A lone phenylalanine is the only aromatic residue in a patch of helices and loops near the C-terminus of the target, an Actinomycetes protein of the bacteriocin-protection, YdeI or OmpD-associated family. The binder facing this patch is a 124-residue nanobody. Nothing here comes from a binding experiment: the structures and outcomes are all computed predictions.

Target sequence: MNEITARNAAEWEAWLAAHHDTTKEVWIRTAKKHSGIESIRPDEATEVALCFGWIDSHRRRVDETWFLQRYSPRRKGSHWSAANLTLAAQLIAAGRMRPAGLAEFTRAR

Starting nanobody: EVQLLESGGGEVQPGGSLRLSCAASGFTFSSYLMSWYRQAPGKQREWVSMISDGGITFYAESVKGRFTISRDNAKNTLYLQMSSLRAEDTAVYYCARIDLSPVGGLVDKRYWYWGQGTLVTVKP

Residues are numbered sequentially along each chain, without an antibody numbering scheme. At the start, the binder's CDR1 and CDR2 loops meet target L85, A89, R109 and that phenylalanine, F105. Its framework covers target Q90 and A93, while CDR3 reaches the stretch from I92 to L102. Each mutant is built on and compared with the parent sequence, meaning the best design so far.

## Mutant 1: D53Y+I56F+W112V

D53Y+I56F+W112V is expected to be a weaker binder than the parent sequence. In the parent's CDR2, D53 forms a salt bridge with target R109 and I56 rests against the same arginine, while W112 in CDR3 grazes target I92 and A93. The mutant cannot be placed reliably on the target, so its contacts are unknown. Tyrosine lacks the charge for a salt bridge, but any of the three substitutions could be responsible.

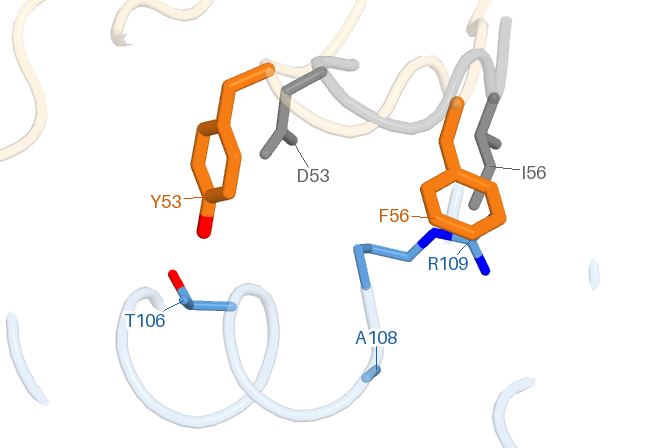
Binder I56F and D53Y near target T106, A108 and R109, with old side chains in gray, new ones in orange and target residues in blue. Dashes in these pictures mark polar contacts in a single prediction; the text counts only contacts that most of the models share.

## Mutant 2: F58L

With F58L, the nanobody is predicted to be a weaker binder. The CDR2 phenylalanine lies against target L85, A89 and F105, a nonpolar surface. Leucine is also nonpolar but may cover it less well, although no dependable structure of the mutant complex confirms this.

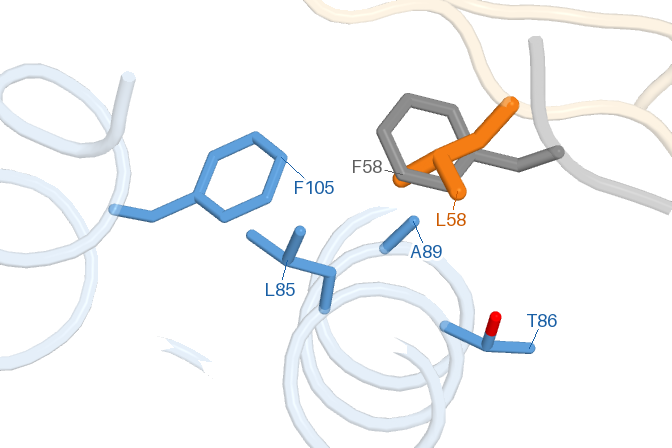
Binder F58L beside target L85, T86, A89 and F105.

## Mutant 3: L106Y+V107L+K109T

L106Y+V107L+K109T is expected to bind about as well as the parent sequence, which stays in place. In CDR3, L106 touches target R96 and R98, whereas tyrosine concentrates on R98 and adds a hydrogen bond to it. Leucine at 107 keeps valine's contact with target L102 and also reaches I92 and G95. The shorter threonine at 109 loses lysine's hydrogen bond to the target A93 backbone. These gains and losses may cancel.

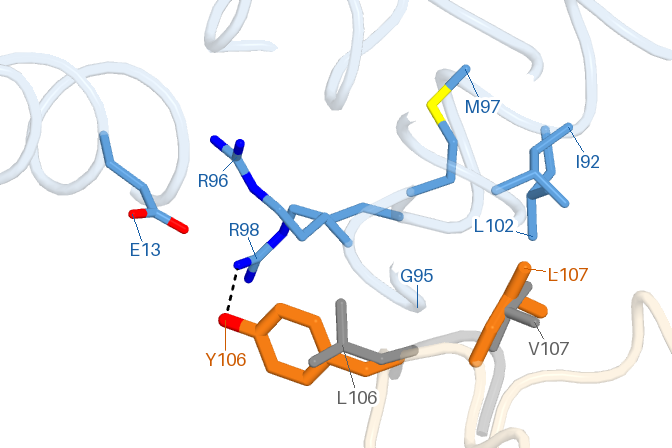
Binder V107L and L106Y with target I92, G95, R96, M97, R98 and L102.

## Mutant 4: G105K

A weaker binder is expected from G105K. This CDR3 glycine only skims target M97, R98 and P99, and where the lysine would sit is uncertain. A long, positive side chain could be unwelcome near an arginine, or the loop may need glycine's backbone freedom.

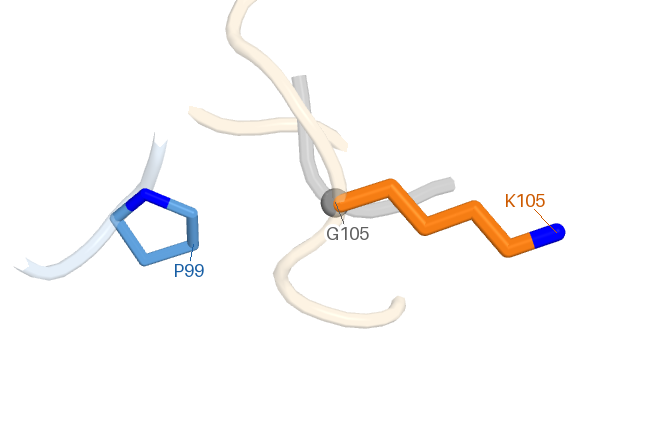
Binder G105K near target P99.

## Mutant 5: M50I+D53T+I98L

The combination M50I+D53T+I98L is predicted to make a weaker binder. In the parent, M50 of CDR2 rests on target A89, D53 pairs with target R109, and I98 of CDR3 brushes target I92. The substitutions remove a negative charge and reshape two nonpolar side chains. Their effects cannot be separated, and the mutant's contacts remain unresolved.

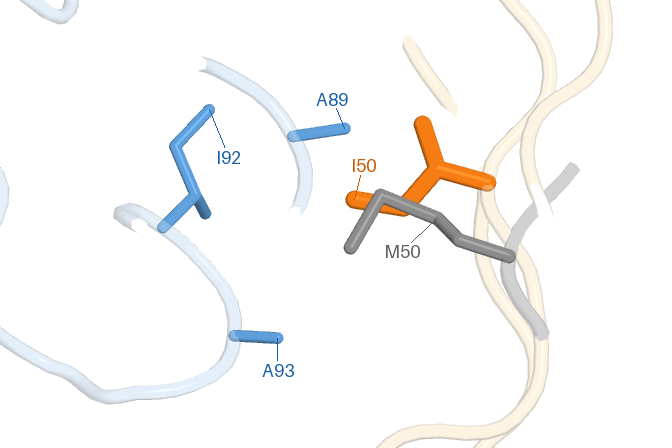
Binder M50I with target A89, I92 and A93.

## Mutant 6: M50Y

M50Y is expected to be a much weaker binder. Methionine is slender and flexible, which suits its place against the target helix at A89. A rigid tyrosine ring may crowd that helix, though the modelled complex is too uncertain to show a clash.

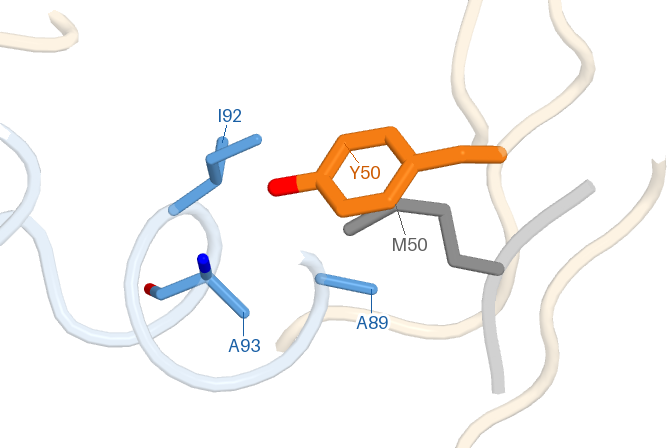
Binder M50Y facing target A89, I92 and A93.

## Mutant 7: F58Y+G105R+L106R

For F58Y+G105R+L106R, the prediction is a weaker binder. Tyrosine adds a hydroxyl where F58 meets the nonpolar target L85, A89 and F105. The arginines enter a part of CDR3 that lies against target R96 and R98 in the parent. Both a buried hydroxyl and charge repulsion are plausible costs, but no trustworthy pose distinguishes them.

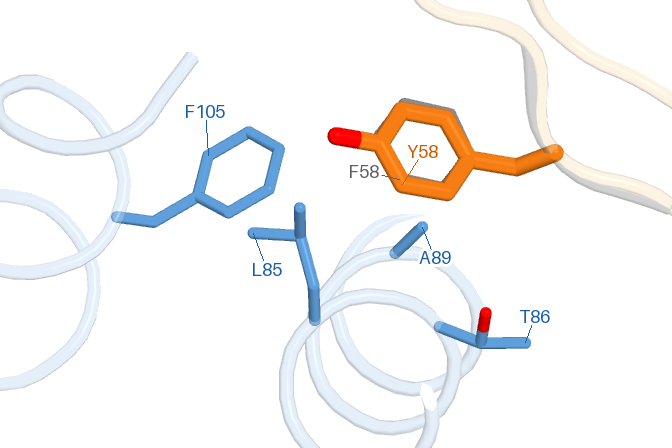
Binder F58Y, laid onto the parent's pose, with target L85, T86, A89 and F105.

## Mutant 8: F58G+L100N+L106I

F58G+L100N+L106I is expected to give a weaker binder. Glycine removes the ring that covers target L85, A89 and F105, and polar asparagine replaces the CDR3 leucine touching target I92. Isoleucine changes the branching next to target R96 and R98. The mutant's placement is unclear, so lost nonpolar packing is only a likely explanation.

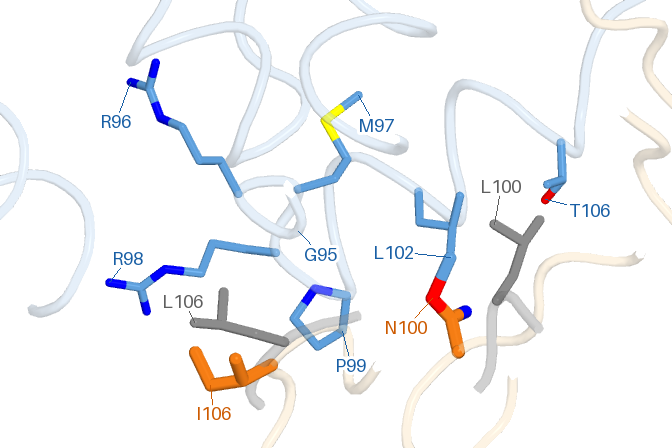
Binder L106I and L100N with target G95 through P99, L102 and T106.

## Mutant 9: M50V

The M50V nanobody is predicted to be a weaker binder. Valine remains nonpolar but is shorter than methionine and may fall short of target A89; its actual contacts are undetermined. Taken with M50Y, this suggests that position 50 is sensitive to size in both directions.

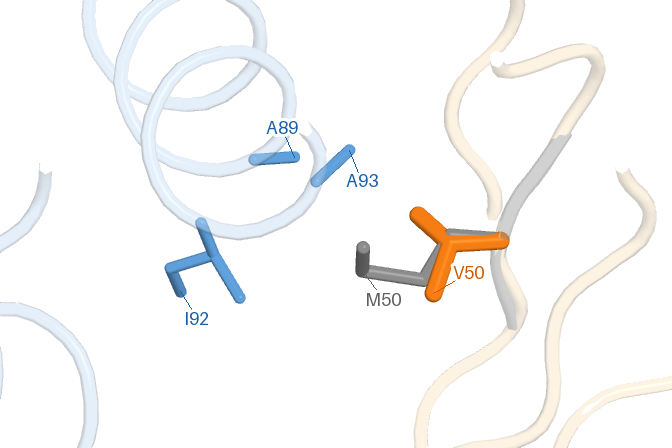
Binder M50V, laid onto the parent's pose, near target A89, I92 and A93.

## Mutant 10: W112M

W112M is expected to yield a weaker binder. The tryptophan makes only glancing contact with target I92 and A93, and the methionine cannot be located with confidence. The contacts do not explain this result.

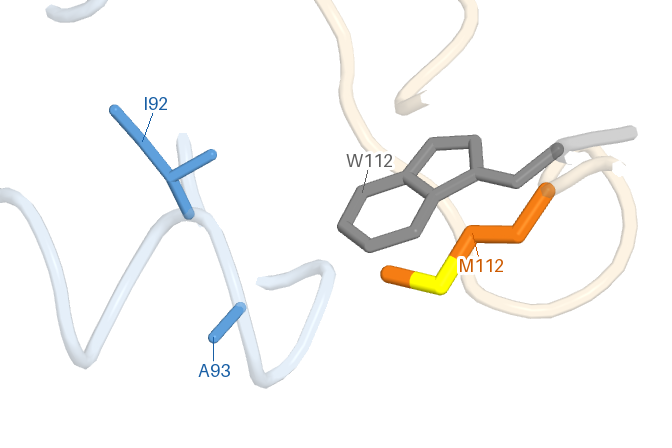
Binder W112M beside target I92 and A93.

## Mutant 11: L33R

A much weaker binder is predicted for L33R. In the parent, this CDR1 leucine leans on target R109. No reliable arrangement emerges for the mutant, but putting an arginine here would probably bring like charges together while removing a nonpolar surface.

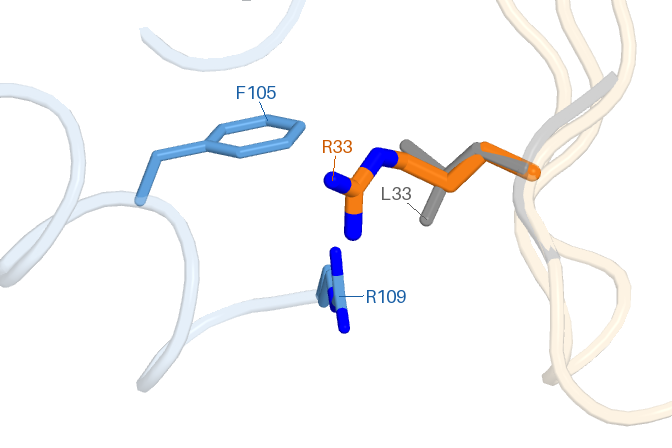
Binder L33R, laid onto the parent's pose, with target F105 and R109.

## Mutant 12: L100M

L100M is expected to be a stronger binder and becomes the parent sequence. Leucine touches target I92, whereas methionine lies against P99, L102 and A103. Its longer, unbranched chain may fit this nonpolar part of the helix more readily.

Other contacts shift too. Binder L33 moves from target R109 to F105 and T106, binder I98 settles against target I92, and framework W47 leaves target Q90. The benefit may therefore extend beyond the methionine itself.

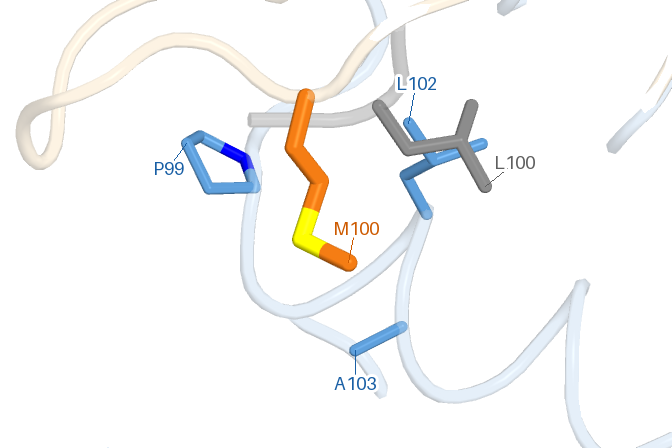
Binder L100M with target P99, L102 and A103, the earlier binder laid onto the mutant's pose.

## Mutant 13: F58Y

F58Y alone is expected to be a much weaker binder than the parent sequence, which now carries M100. Here F58 contacts target L85, T86, A89 and F105. Tyrosine differs only by a hydroxyl, which may lack either room or a hydrogen-bond partner on this largely nonpolar surface. The mutant's pose is too doubtful to say which.

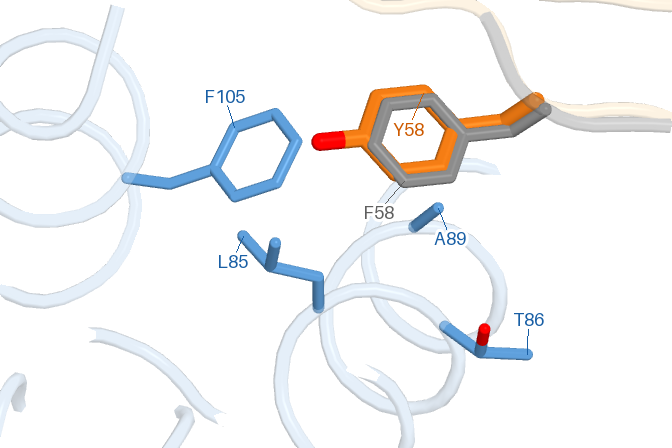
Binder F58Y among target L85, T86, A89 and F105.

## Mutant 14: V107Y

With V107Y, a much weaker binder is predicted. The parent's valine nestles against target M97, R98 and L102, and its backbone forms a hydrogen bond with that of M97. Such pairing requires the chains to lie close together. Tyrosine's position is unresolved, but its bulk could push them apart. The smaller leucine appears tolerated in mutant 3, though in a different background.

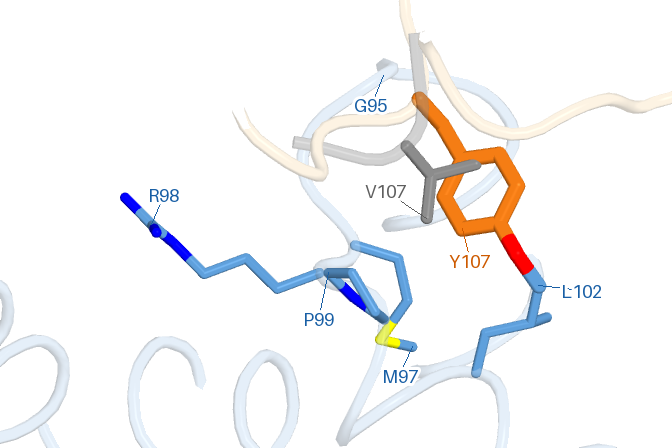
Binder V107Y with target G95, M97, R98, P99 and L102.

## Mutant 15: G105N

G105N is expected to make the nanobody a weaker binder. Glycine has only faint contact with target R98 and P99, and the mutant has no well-defined fit. Since neutral asparagine and positive lysine both fare worse, a need for glycine's small size or flexibility explains more than charge alone.

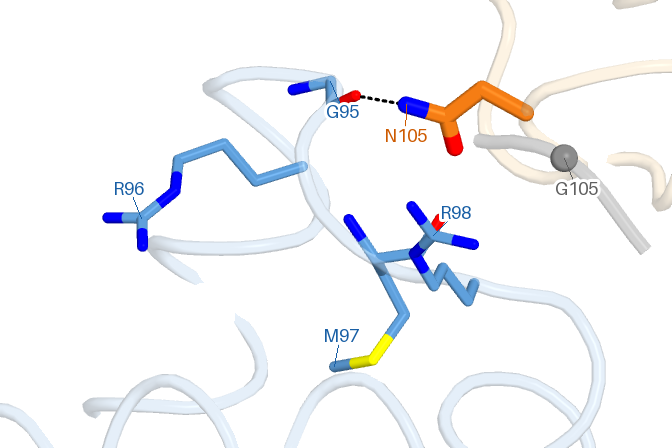
Binder G105N near target G95, R96, M97 and R98.

## Mutant 16: G104P

The prediction for G104P is a much weaker binder. This neighbouring glycine also scarcely meets target R98 and P99, so direct contacts explain little. Proline restricts backbone angles and removes an amide hydrogen. It may distort CDR3, although there is no credible mutant complex to inspect.

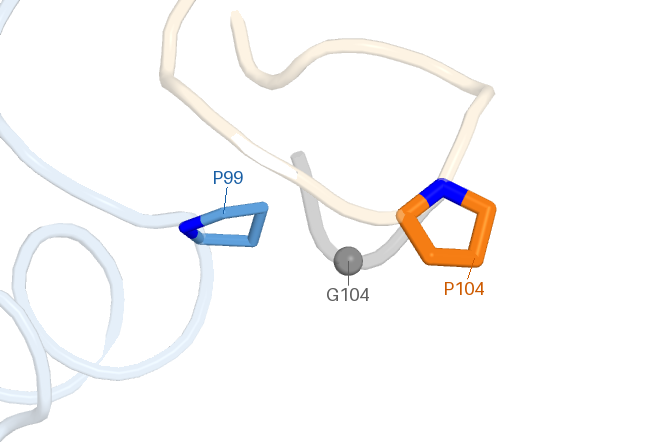
Binder G104P beside target P99.

## Mutant 17: D53T+F58I+P102S

D53T+F58I+P102S is expected to be a much stronger binder, and all three substitutions join the parent sequence. Threonine at 53 gives up the salt bridge to target R109 and instead hydrogen-bonds to the backbone of target T106, partly through its own backbone. Isoleucine at 58 retains contact with target A89 and F105 but leaves L85 and T86. In CDR3, serine at 102 touches target P99, where proline had no steady contact.

Elsewhere, binder S52 gains a hydrogen bond to the target A108 backbone, and binder I56 and W47 meet target A108 and A89, respectively. Binder I98 loses target I92. A better seating of CDR2 against the target's C-terminal end may explain the gain, but no single substitution can take the credit.

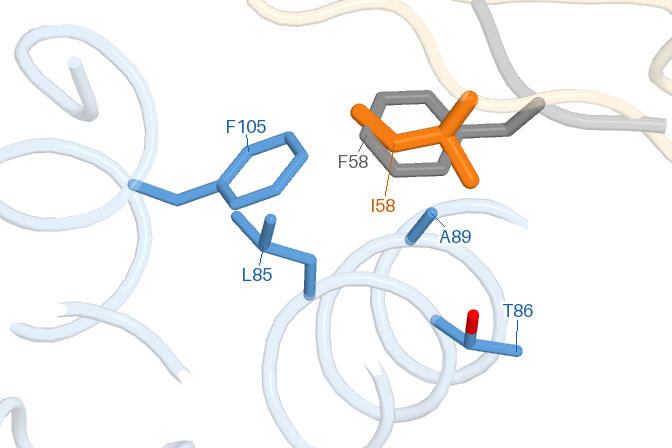
Binder F58I with target L85, T86, A89 and F105.

## Mutant 18: M50I

M50I by itself is predicted to give a stronger binder and is carried forward. Methionine in this parent touches target A89, I92 and F105, while isoleucine touches only F105. Binder L33 gains target L102, and binder T53 loses its backbone-to-backbone bond with target T106.

These contacts do not clearly explain the improvement, though the less flexible isoleucine may cost less to hold in place. M50I and D53T also occur in mutant 5, whose poorer outcome could reflect I98L or the different surrounding sequence.

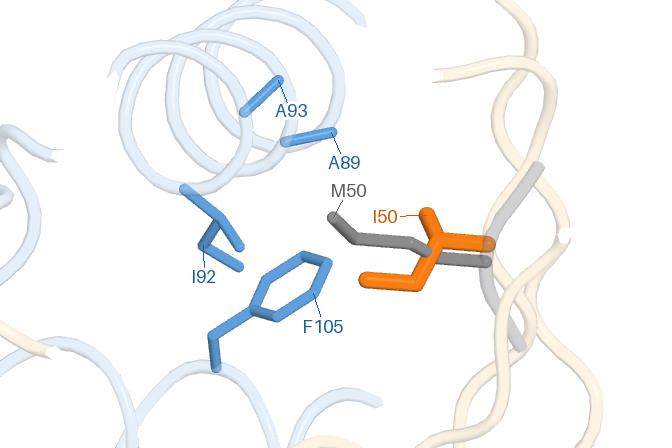
Binder M50I beside target A89, I92, A93 and F105.

## The resulting design

The best design overall carries M50I+D53T+F58I+L100M+P102S and is expected to be a much stronger binder than the starting nanobody. Its interface is modelled with confidence.

Final sequence: EVQLLESGGGEVQPGGSLRLSCAASGFTFSSYLMSWYRQAPGKQREWVSIISTGGITIYAESVKGRFTISRDNAKNTLYLQMSSLRAEDTAVYYCARIDMSSVGGLVDKRYWYWGQGTLVTVKP

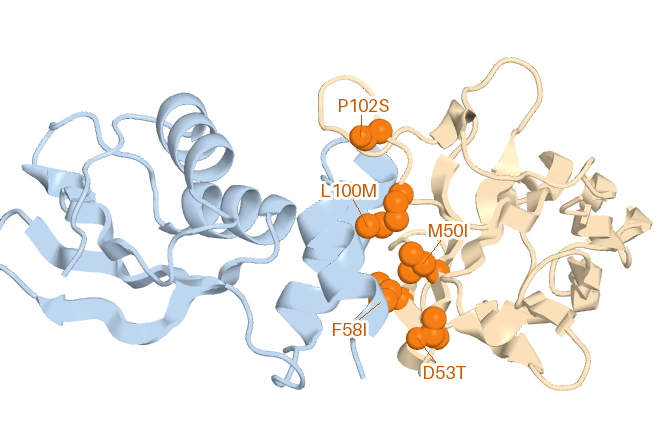
The whole final complex, with the target in pale blue, the binder in pale orange and side chains that differ from the start as orange spheres.

## What this target wants from a binder

The predictions favor nonpolar side chains over the target's helices. Binder L33, I50 and I58 surround target F105, while M100 covers target P99, L102 and A103, with I98 and S102 alongside. Binder W47 and W112 contact the helix bearing target A89, I92 and A93. Methionine at 100 and isoleucine at 50 each have support from a single substitution, whereas T53, I58 and S102 are supported only as a group.

Around this core, the favored hydrogen bonds go to the target's backbone: binder T53 to T106, binder V107 to M97, and binder K109 to A93. The target's arginines are met by packing, with binder I56 against R109 and binder L106 against R96 and R98, and the starting salt bridge is dispensable in this combination.

On the binder, the predictions disfavor tyrosine at 50, 58 or 107, arginine at 33, methionine at 112 and the tested replacements of G104 and G105. Nonpolar character alone is not enough, since valine at 50 and leucine at 58 both fare worse in the starting sequence. The models favor a side chain whose shape suits both the target and its neighbours in the binder.